# A minibinder against ribonuclease VapC, substitution by substitution

Target, the bacterial ribonuclease VapC: MLRFLLDTNICIYLMKEQPEPVIRRFSACKPGEVGVSSITWAELCCGLEVHNSPPELTALSNSLVINDFDVQAAAFFGNLSRQFPARKNSLNRMIAAHAISLGITLVTNNVADFALYADAGLVVENWTTSA

Starting design, a 94-residue minibinder: MIKFYEILLDFMDRYFDELIEAAEEVDDEAVKELKKLQEEYLERKKEIIEEAKKLSKKELLRKALKVYKEYESKIAAVVAKHPKFREFLKEKYQ

Modelled complex:
Amino acid sequence: MLRFLLDTNICIYLMKEQPEPVIRRFSACKPGEVGVSSITWAELCCGLEVHNSPPELTALSNSLVINDFDVQAAAFFGNLSRQFPARKNSLNRMIAAHAISLGITLVTNNVADFALYADAGLVVENWTTSA
Amino acid sequence: MIKFYEILLDFMDRYFDELIEAAEEVDDEAVKELKKLQEEYLERKKEIIEEAKKLSKKELLRKALKVYKEYESKIAAVVAKHPKFREFLKEKYQ
């Protein structure tokens, strides 16, 4: 059962195999418990050339559930946008809305960027600081 | 330090364990086939681990991915051969 949605930075840390707390926490999860939004997946794809796709990205796709940003996630995004109209980072808001719509925890190393969405039910973990 | 190729191979270990446990409830023939595949996979995993100091991170990950995809396909073939097991998996996981 899906429990965690990773942001782009956490995925990059997994591919670089550091910092160790991120890798250790990921390795402790069961297959199917960790995923990403297709929005996050699109960001990862933008960072790579087609002819230079590293095996790290393929390994992520086989290790993670890639969740389509569907109509339900879009509805939550609309609600968050109306509730927090001054926020500029639409991609972070999409990912926050997606995690809320799935009822799962968002994993990020940048808790401050998501802190305000706690009022809308977002639960956040930072795997870079877990002991 | 835990490496990504190790995580990928560990996920296959857990897939085999979960599938064998499920098959033990409904299909002894599927259990036998899955255990045979698991033994083959474990030898392939051992070879990759023994090569780990000789290969770059990318080479190790490519080898682990190849084995992962190979055994994913072989597992799917076993599931397809055993309709009772296949239906049990559908009910248990969806």
């Amino acid at each position: 059962m899906l429990r965690f949605l990773l942001d782009t930075n956490i995925c990059i840390y997994l591919m670089k195999e550091q910092p160790e707390p991120v890798i250790r926490r990921f390795s402790a999860c069961k297959p199917g418990e960790v995923g990403v939004s297709s929005i996050t997946w699109a960001e990862l794809c933008c960072g790579l050339e087609v002819h230079n796709s590293p095996p790290e990205l393929t390994a992520l796709s086989n290790s993670l559930v890639i969740n389509d940003f569907d109509v339900q996630a879009a509805a939550f995004f609309g609600n968050l946008s109306r509730q927090f109209p001054a926020r500029k980072n639409s991609l972070n808001r999409m990912i926050a809305a997606h995690a809320i719509s799935l009822g799962i925890t968002l994993v990020t190393n940048n808790v401050a960027d998501f802190a305000l969405y706690a009022d809308a039910g977002l639960v956040v973990e930072n795997w870079t600081t877990s002991a | 330090m835990i490496k990504f190729y190790e995580i990928l191979l560990d996920f296959m270990d857990r897939y085999f364990d979960e599938l064998i446990e499920a098959a033990e409830e409904v299909d002894d023939e599927a259990v036998k086939e899955l255990k045979k595949l698991q033994e083959e996979y474990l030898e392939r995993k051992k070879e990759i681990i023994e090569e780990a100091k000789k290969l770059s991170k990318k080479e190790l990950l490519r080898k682990a991915l190849k084995v992962y995809k190979e055994y994913e396909s072989k597992i799917a073939a076993v599931v397809a051969k055993h309709p009772k097991f296949r239906e049990f998996l559908k009910e248990k996981y969806q």

The site on VapC has two parts. One runs from Met15 and the loop residue Glu17, through a helix bearing Ile23, Phe26 and Ser27, into a loop containing Cys29 and Pro31. The other is a helical stretch presenting Pro55, Glu56, Thr58, Ala59, Asn62 and Ser63. The binder's N-terminus and first helix lie mainly against the former, and its third helix mainly against the latter. All structures and binding effects described here are computed estimates that await experimental confirmation.

## 1. I7W

Ile7, in the binder's first helix, rests against the target's Phe26 and Ser27. Were the binder to take on I7W, the predicted result would be a large loss of binding. The mutant cannot be placed reliably on the target, perhaps because the indole is too large for the space isoleucine occupies. The starting design remains the running best.

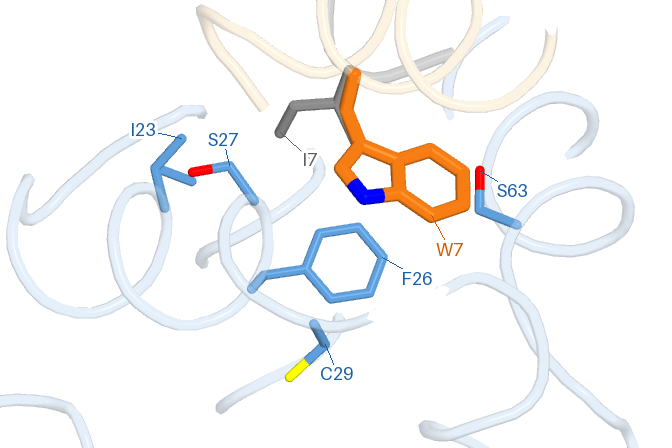
I7W laid onto the earlier pose, with the old side chain in gray, the new one in orange, and target residues including Phe26 and Ser27 in blue. Each close-up shows one of several predicted models, with close polar atoms joined by dashes; the text counts only contacts that most of the models share.

## 2. R14K

Arg14, farther along the binder's first helix, hydrogen-bonds to the backbone of the target's Ser27 and Cys29. Under R14K, predicted affinity goes up sharply. Lysine preserves those bonds and also leans on the target's Pro31, while binder Leu65 gains contact with target Asn62. A compact ammonium group may fit the carbonyls at this helix-to-loop junction better than a broad guanidinium does. R14K is carried forward.

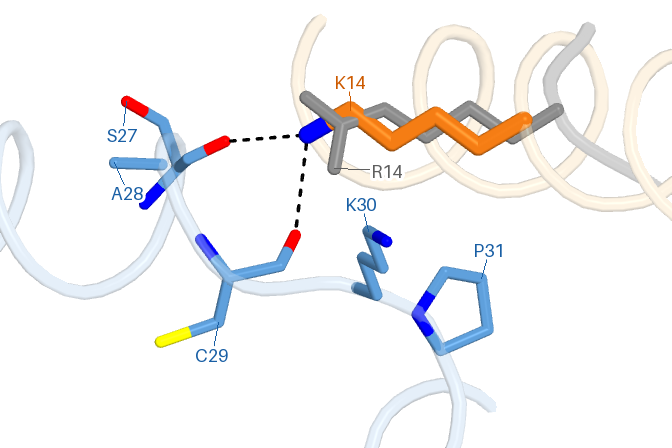
R14K beside the target's Ser27, Cys29 and Pro31.

## 3. M1S

The binder's N-terminal Met1 only grazes the target's Gln18. Introducing M1S is expected to leave binding about the same. Serine has a similarly faint contact, with target Glu20, which suggests that neither side chain contributes much. The running best keeps methionine.

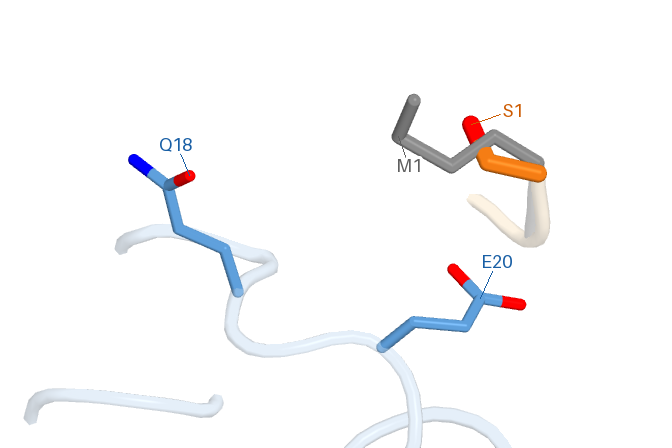
M1S near the target's Gln18 and Glu20.

## 4. F11Y

Phe11, in the binder's first helix, sits against the target's Phe26, Pro31 and Ser63. The F11Y mutant is compared with the running best, and its predicted binding is far worse. Tyrosine still meets Pro31 and Ser63 but loses Phe26, and binder Tyr68 loses its contact with target Asn62. The added hydroxyl needs both room and a polar partner, and probably shifts the ring out of a close fit. Phe11 stays.

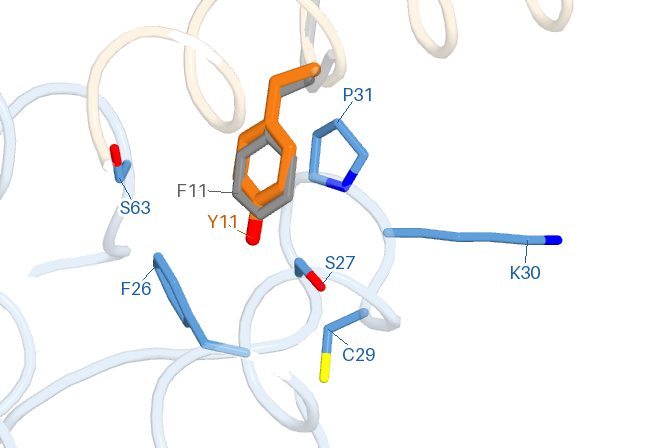
F11Y among the target's Phe26, Pro31 and Ser63.

## 5. I2A

Ile2, in the binder's opening loop, lies across the target's Ile23 and Ser27. Were the binder to take on I2A, the modelled result would be a loss of binding. Alanine merely brushes Ile23, and binder Lys57 loses its hydrogen bond to target Met15 and its packing against target Glu56. A methyl group seems too small to hold this end of the binder against the target helix. Isoleucine is retained.

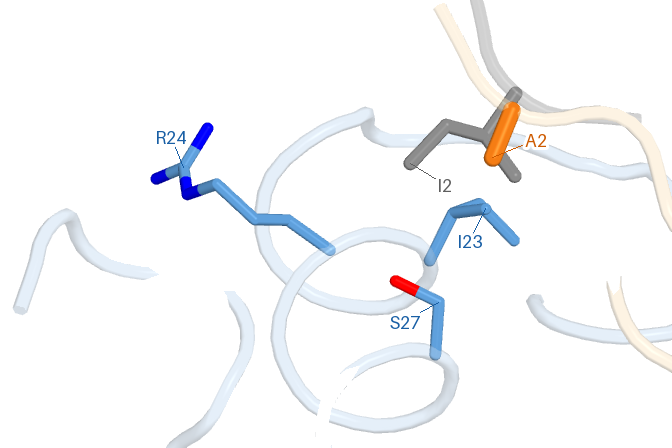
I2A opposite the target's Ile23, Arg24 and Ser27.

## 6. K57Y

Lys57, in the binder's third helix, lies against the target's Glu17 and Glu56 and hydrogen-bonds to the backbone of its Met15. Under K57Y, computed affinity goes down steeply. No dependable bound arrangement emerges, but a rigid, neutral ring is plausibly a poor replacement for a flexible cation among acidic neighbours. The substitution is discarded.

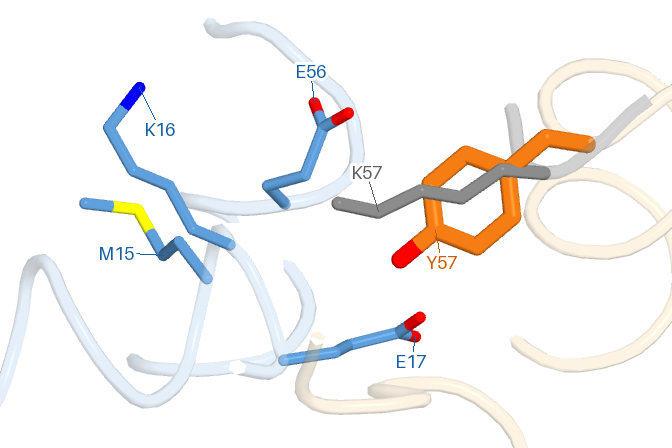
K57Y superimposed on the earlier pose, with the target's Met15, Glu17 and Glu56.

## 7. L8F

Leu8, in the binder's first helix, makes only glancing contact with the target's Ala59, Asn62 and Ser63. Introducing L8F is predicted to lower binding greatly, and the mutant's position on the target becomes uncertain. Light contact need not mean spare room: a phenyl ring may collide with the target helix or disturb the binder's own packing. Leucine stays.

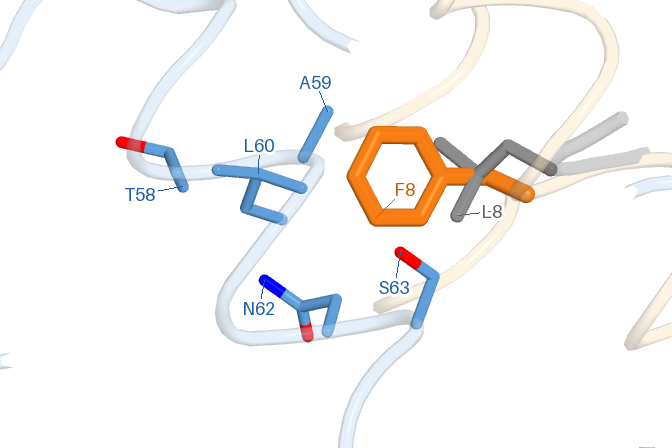
L8F laid onto the earlier pose, facing the target's Ala59, Asn62 and Ser63.

## 8. K69N

In the running best, Lys69 of the third helix just reaches the target's Thr58 and Asn62. Set against that design, the K69N mutant is predicted to bind less well. Asparagine keeps only a faint contact with Asn62. Its shorter reach or lack of charge may matter, but such marginal contacts do not explain the loss. Lysine is kept.

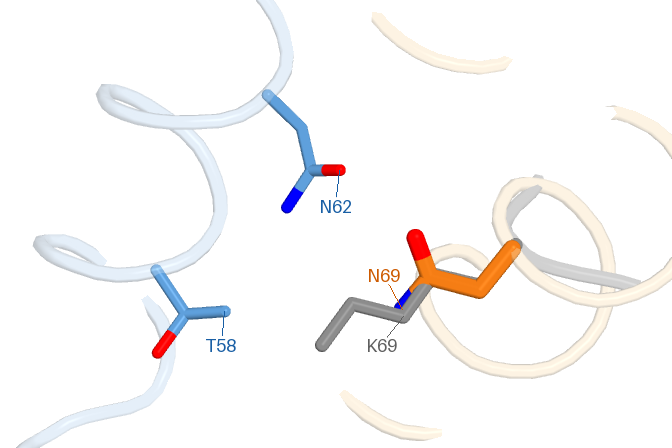
K69N near the target's Thr58 and Asn62.

## 9. K57R and K58L

Binder Lys57 contacts the target's Met15, Glu17 and Glu56, while its neighbour Lys58 rests on target Pro55 and forms a salt bridge with Glu56. Were the binder to take on K57R and K58L together, the expected result would be a large loss of binding. The complex is too uncertain for contacts to be assigned. Arginine preserves the charge whereas leucine cannot form a salt bridge, but this mutant does not separate their effects. Neither substitution is adopted.

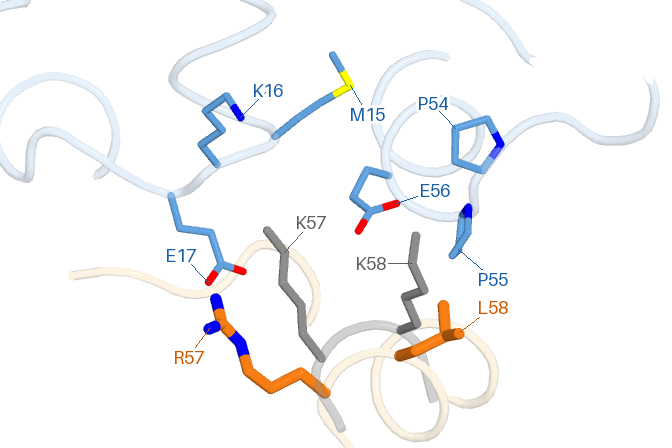
K57R and K58L overlaid on the earlier pose, with the target's Met15, Glu17, Pro55 and Glu56.

## 10. K58F

Here binder Lys58, the partner of target Pro55 and Glu56, changes alone. Under K58F, predicted affinity falls a long way, and no well-defined complex is found. Phenylalanine could in principle stack on proline, but it offers glutamate no countercharge. Together with the preceding mutant, this suggests that hydrophobic bulk cannot replace the salt bridge. The running best is unchanged.

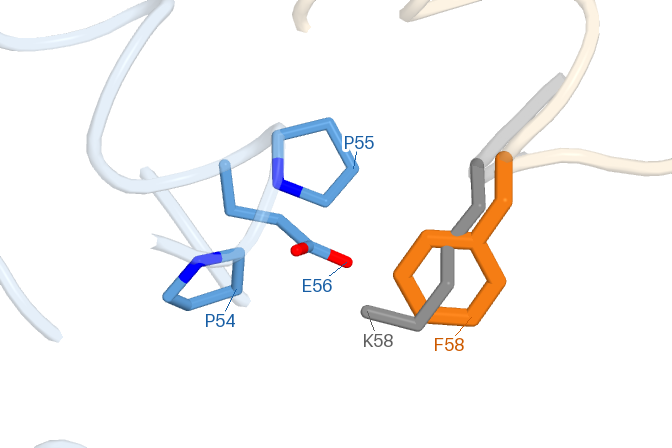
K58F placed on the earlier pose, beside the target's Pro54, Pro55 and Glu56.

## 11. F4L

Phe4, at the start of the binder's first helix, touches the target's Glu17, Ala59 and Leu60, and its backbone hydrogen-bonds to Glu17. Introducing F4L is predicted to raise binding. Leucine keeps the hydrogen bond and the contacts with Glu17 and Ala59 but gives up Leu60, and binder Leu65 loses contact with target Asn62. These losses do not account for the gain, though a smaller aliphatic group may settle in with less strain. F4L joins R14K in the running best.

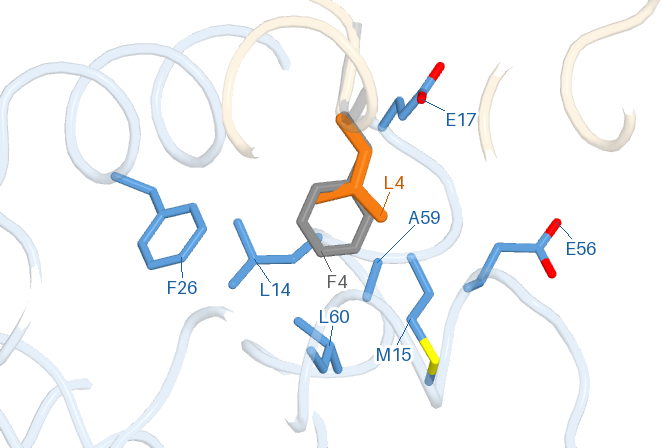
F4L amid the target's Glu17, Ala59 and Leu60.

## 12. F11E and K58V

Binder Phe11 meets the target's Phe26, Pro31 and Ser63, and binder Lys58 meets its Pro55 and Glu56. The mutant carrying F11E and K58V is weighed against the running best, and its computed binding is worse. The binder adopts a different pose, in which its Glu11 forms salt bridges with target Arg87 and Arg93, hydrogen-bonds to target Ser90 and touches target Phe77. Binder Val58 has no lasting partner. Removing an aromatic anchor and a salt bridge together probably undermines the original pose, and the new contacts apparently do not compensate. Both substitutions are dropped.

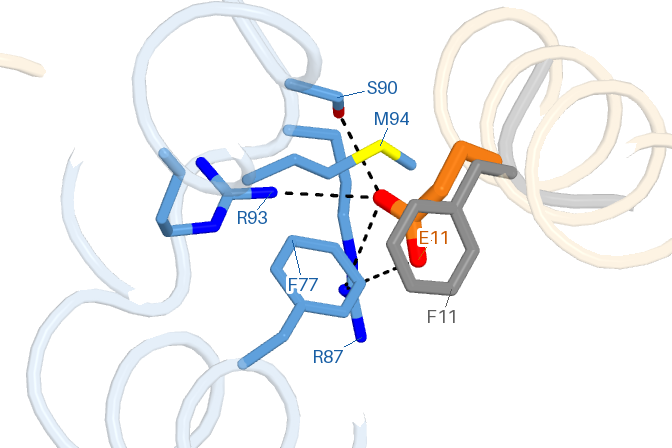
F11E with the old binder laid onto the new pose, near the target's Phe77, Arg87, Ser90 and Arg93.

## 13. K3E and L61G

Lys3, in the binder's opening loop, touches target Glu17, and Leu61, in its third helix, covers target Pro55 and Glu56. Were the binder to take on K3E and L61G, the predicted result would be much weaker binding. Glu3 still touches Glu17, but Gly61 makes no persistent contact. Binder Lys57 loses its hold on target Met15 and Glu17, and binder Lys58 loses its salt bridge, although the binder's Leu8 and Leu65 gain contact with target Asn62. Charge repulsion at position 3 could be responsible, as could a cavity and a looser helix at position 61. Neither change is kept.

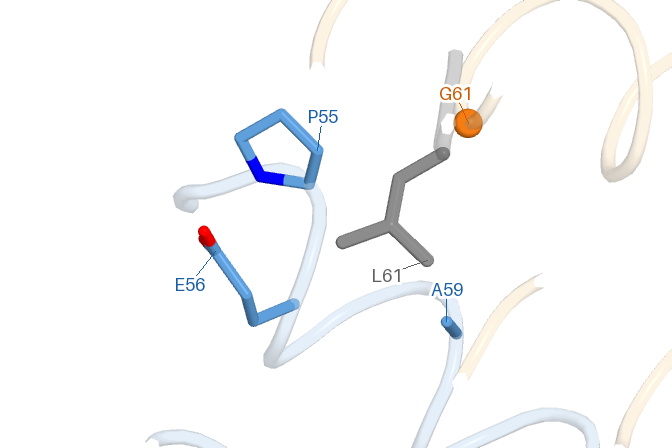
L61G opposite the target's Pro55, Glu56 and Ala59.

## 14. K57R

Binder Lys57, which bonds to the backbone of target Met15 and lies against target Glu17 and Glu56, now becomes arginine with no accompanying change. Under K57R, modelled affinity holds roughly steady. Arginine retains these contacts and adds salt bridges to both glutamates, whose benefit may be offset by the cost of shedding water. This tolerance points to K58L as the likelier cause of the loss in mutant 9, although that mutant lacked F4L. The running best keeps lysine.

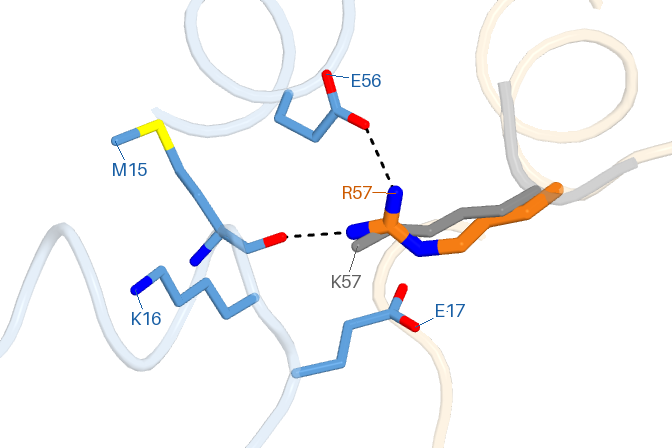
K57R with the target's Met15, Glu17 and Glu56.

## 15. L4R

Binder Leu4 nestles against the target's Glu17 and Ala59, with its backbone bonded to Glu17. Introducing L4R is expected to lower binding severely, and the mutant has no trustworthy placement. Despite the nearby glutamate, a position that accepts phenylalanine and favors leucine probably cannot accommodate a long, charged side chain. Leu4 remains.

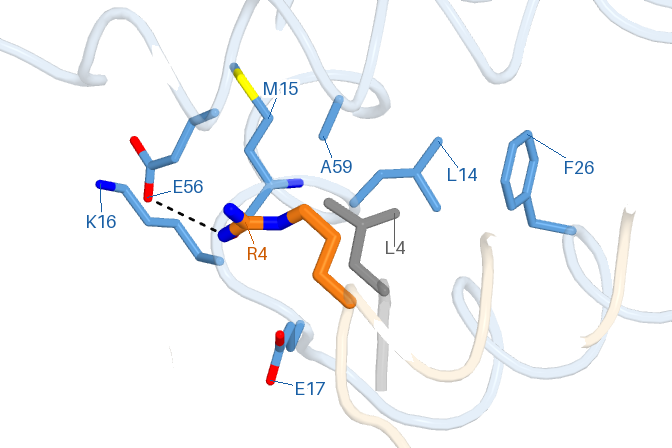
L4R with the target's Leu14, Glu17, Phe26 and Ala59.

## 16. E72R

Glu72, in the binder's third helix, skims the target's Asn62. The E72R mutant is compared with the running best, and its predicted binding is about equivalent. Arginine finds no regular partner on the target. Binder Lys69 gains contact with Asn62, while binder Lys57 loses its bond to target Met15 and its contact with target Glu17. Position 72 seems too peripheral for even a charge reversal to matter. The substitution is not carried forward.

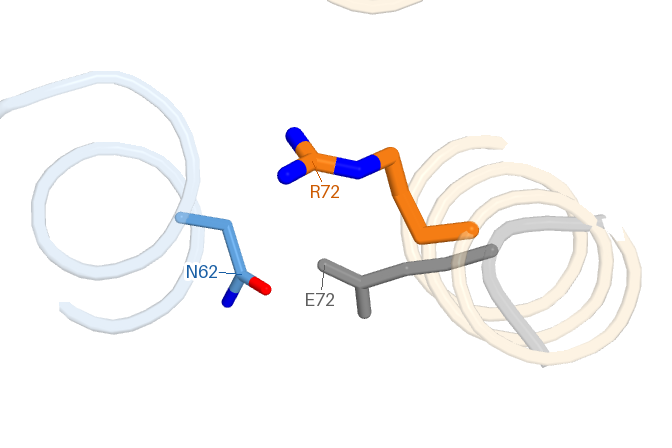
E72R and the target's Asn62.

## 17. M1S and L65N

Binder Met1 now lightly brushes target Glu17, and Leu65, in the binder's third helix, rests on target Pro55, Thr58 and Ala59. Were the binder to take on M1S and L65N, the predicted result would be an improvement in binding. Ser1 has no stable contact with the target. Asn65 stays against Thr58 and Ala59 and hydrogen-bonds to the backbone of Pro55 and Ala59 and to target Asn62, while binder Leu8 gains contact with Ala59. Since M1S alone makes little difference in an earlier background, L65N is the likely source of the gain: its amide, similar in size to leucine's side chain, can engage polar groups that leucine only covers. Both substitutions are kept.

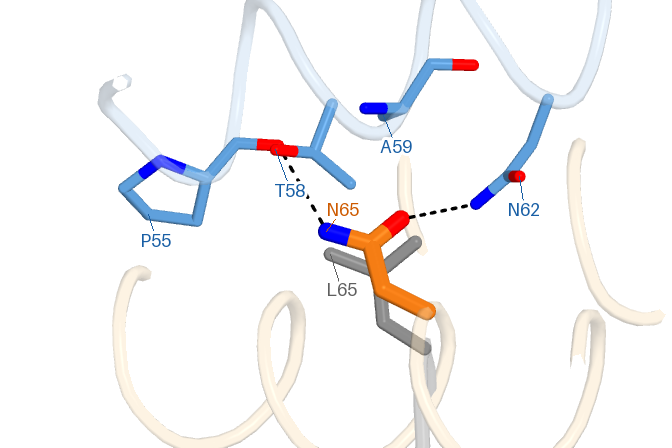
L65N against the target's Pro55, Thr58, Ala59 and Asn62.

## The resulting design

The best design overall carries M1S, F4L, R14K and L65N. It is predicted to bind far better than the starting design, and its interface is modelled with confidence.

Final sequence: SIKLYEILLDFMDKYFDELIEAAEEVDDEAVKELKKLQEEYLERKKEIIEEAKKLSKKELLRKANKVYKEYESKIAAVVAKHPKFREFLKEKYQ

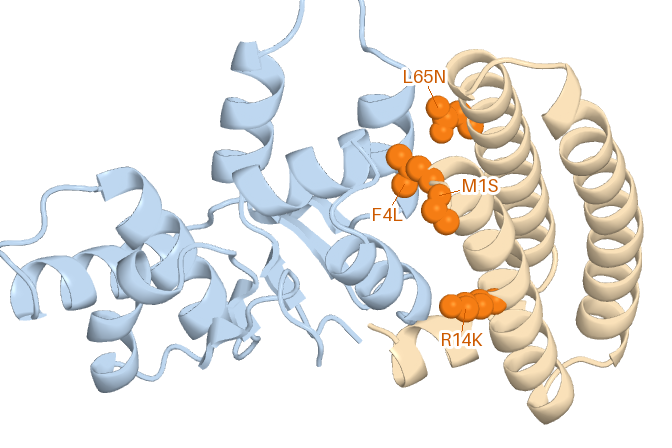
The whole final complex, with the target in pale blue, the binder in pale orange and the side chains that differ from the start as orange spheres.

## What VapC wants from a binder

Along the binder's opening loop and first helix, the predictions favor nonpolar side chains of closely matched size. Ile2 and Ile7 cover the target helix bearing Ile23, Phe26 and Ser27. Binder Leu4 and Leu8 meet target Ala59, and binder Phe11 lies against target Phe26 and Pro31. The changes to avoid are large rings at positions 7 and 8, truncation at 2, arginine at 4 and polar groups at 11.

Where the target offers backbone groups, the predictions favor well-placed hydrogen-bonding side chains: lysine over arginine at binder position 14, for target Ser27 and Cys29, and probably asparagine over leucine at 65, for target Pro55 and Ala59.

Near the target's Glu17 and Glu56, they favor positive charge on the binder, with lysine or arginine at 57, lysine at 58 and an aromatic ring at neither. Binder Lys69 is preferred to asparagine, and binder Lys3 and Leu61 are best retained, although they are tested only together. Positions 1 and 72 lie at the fringe, where the substitutions tried have little predicted effect.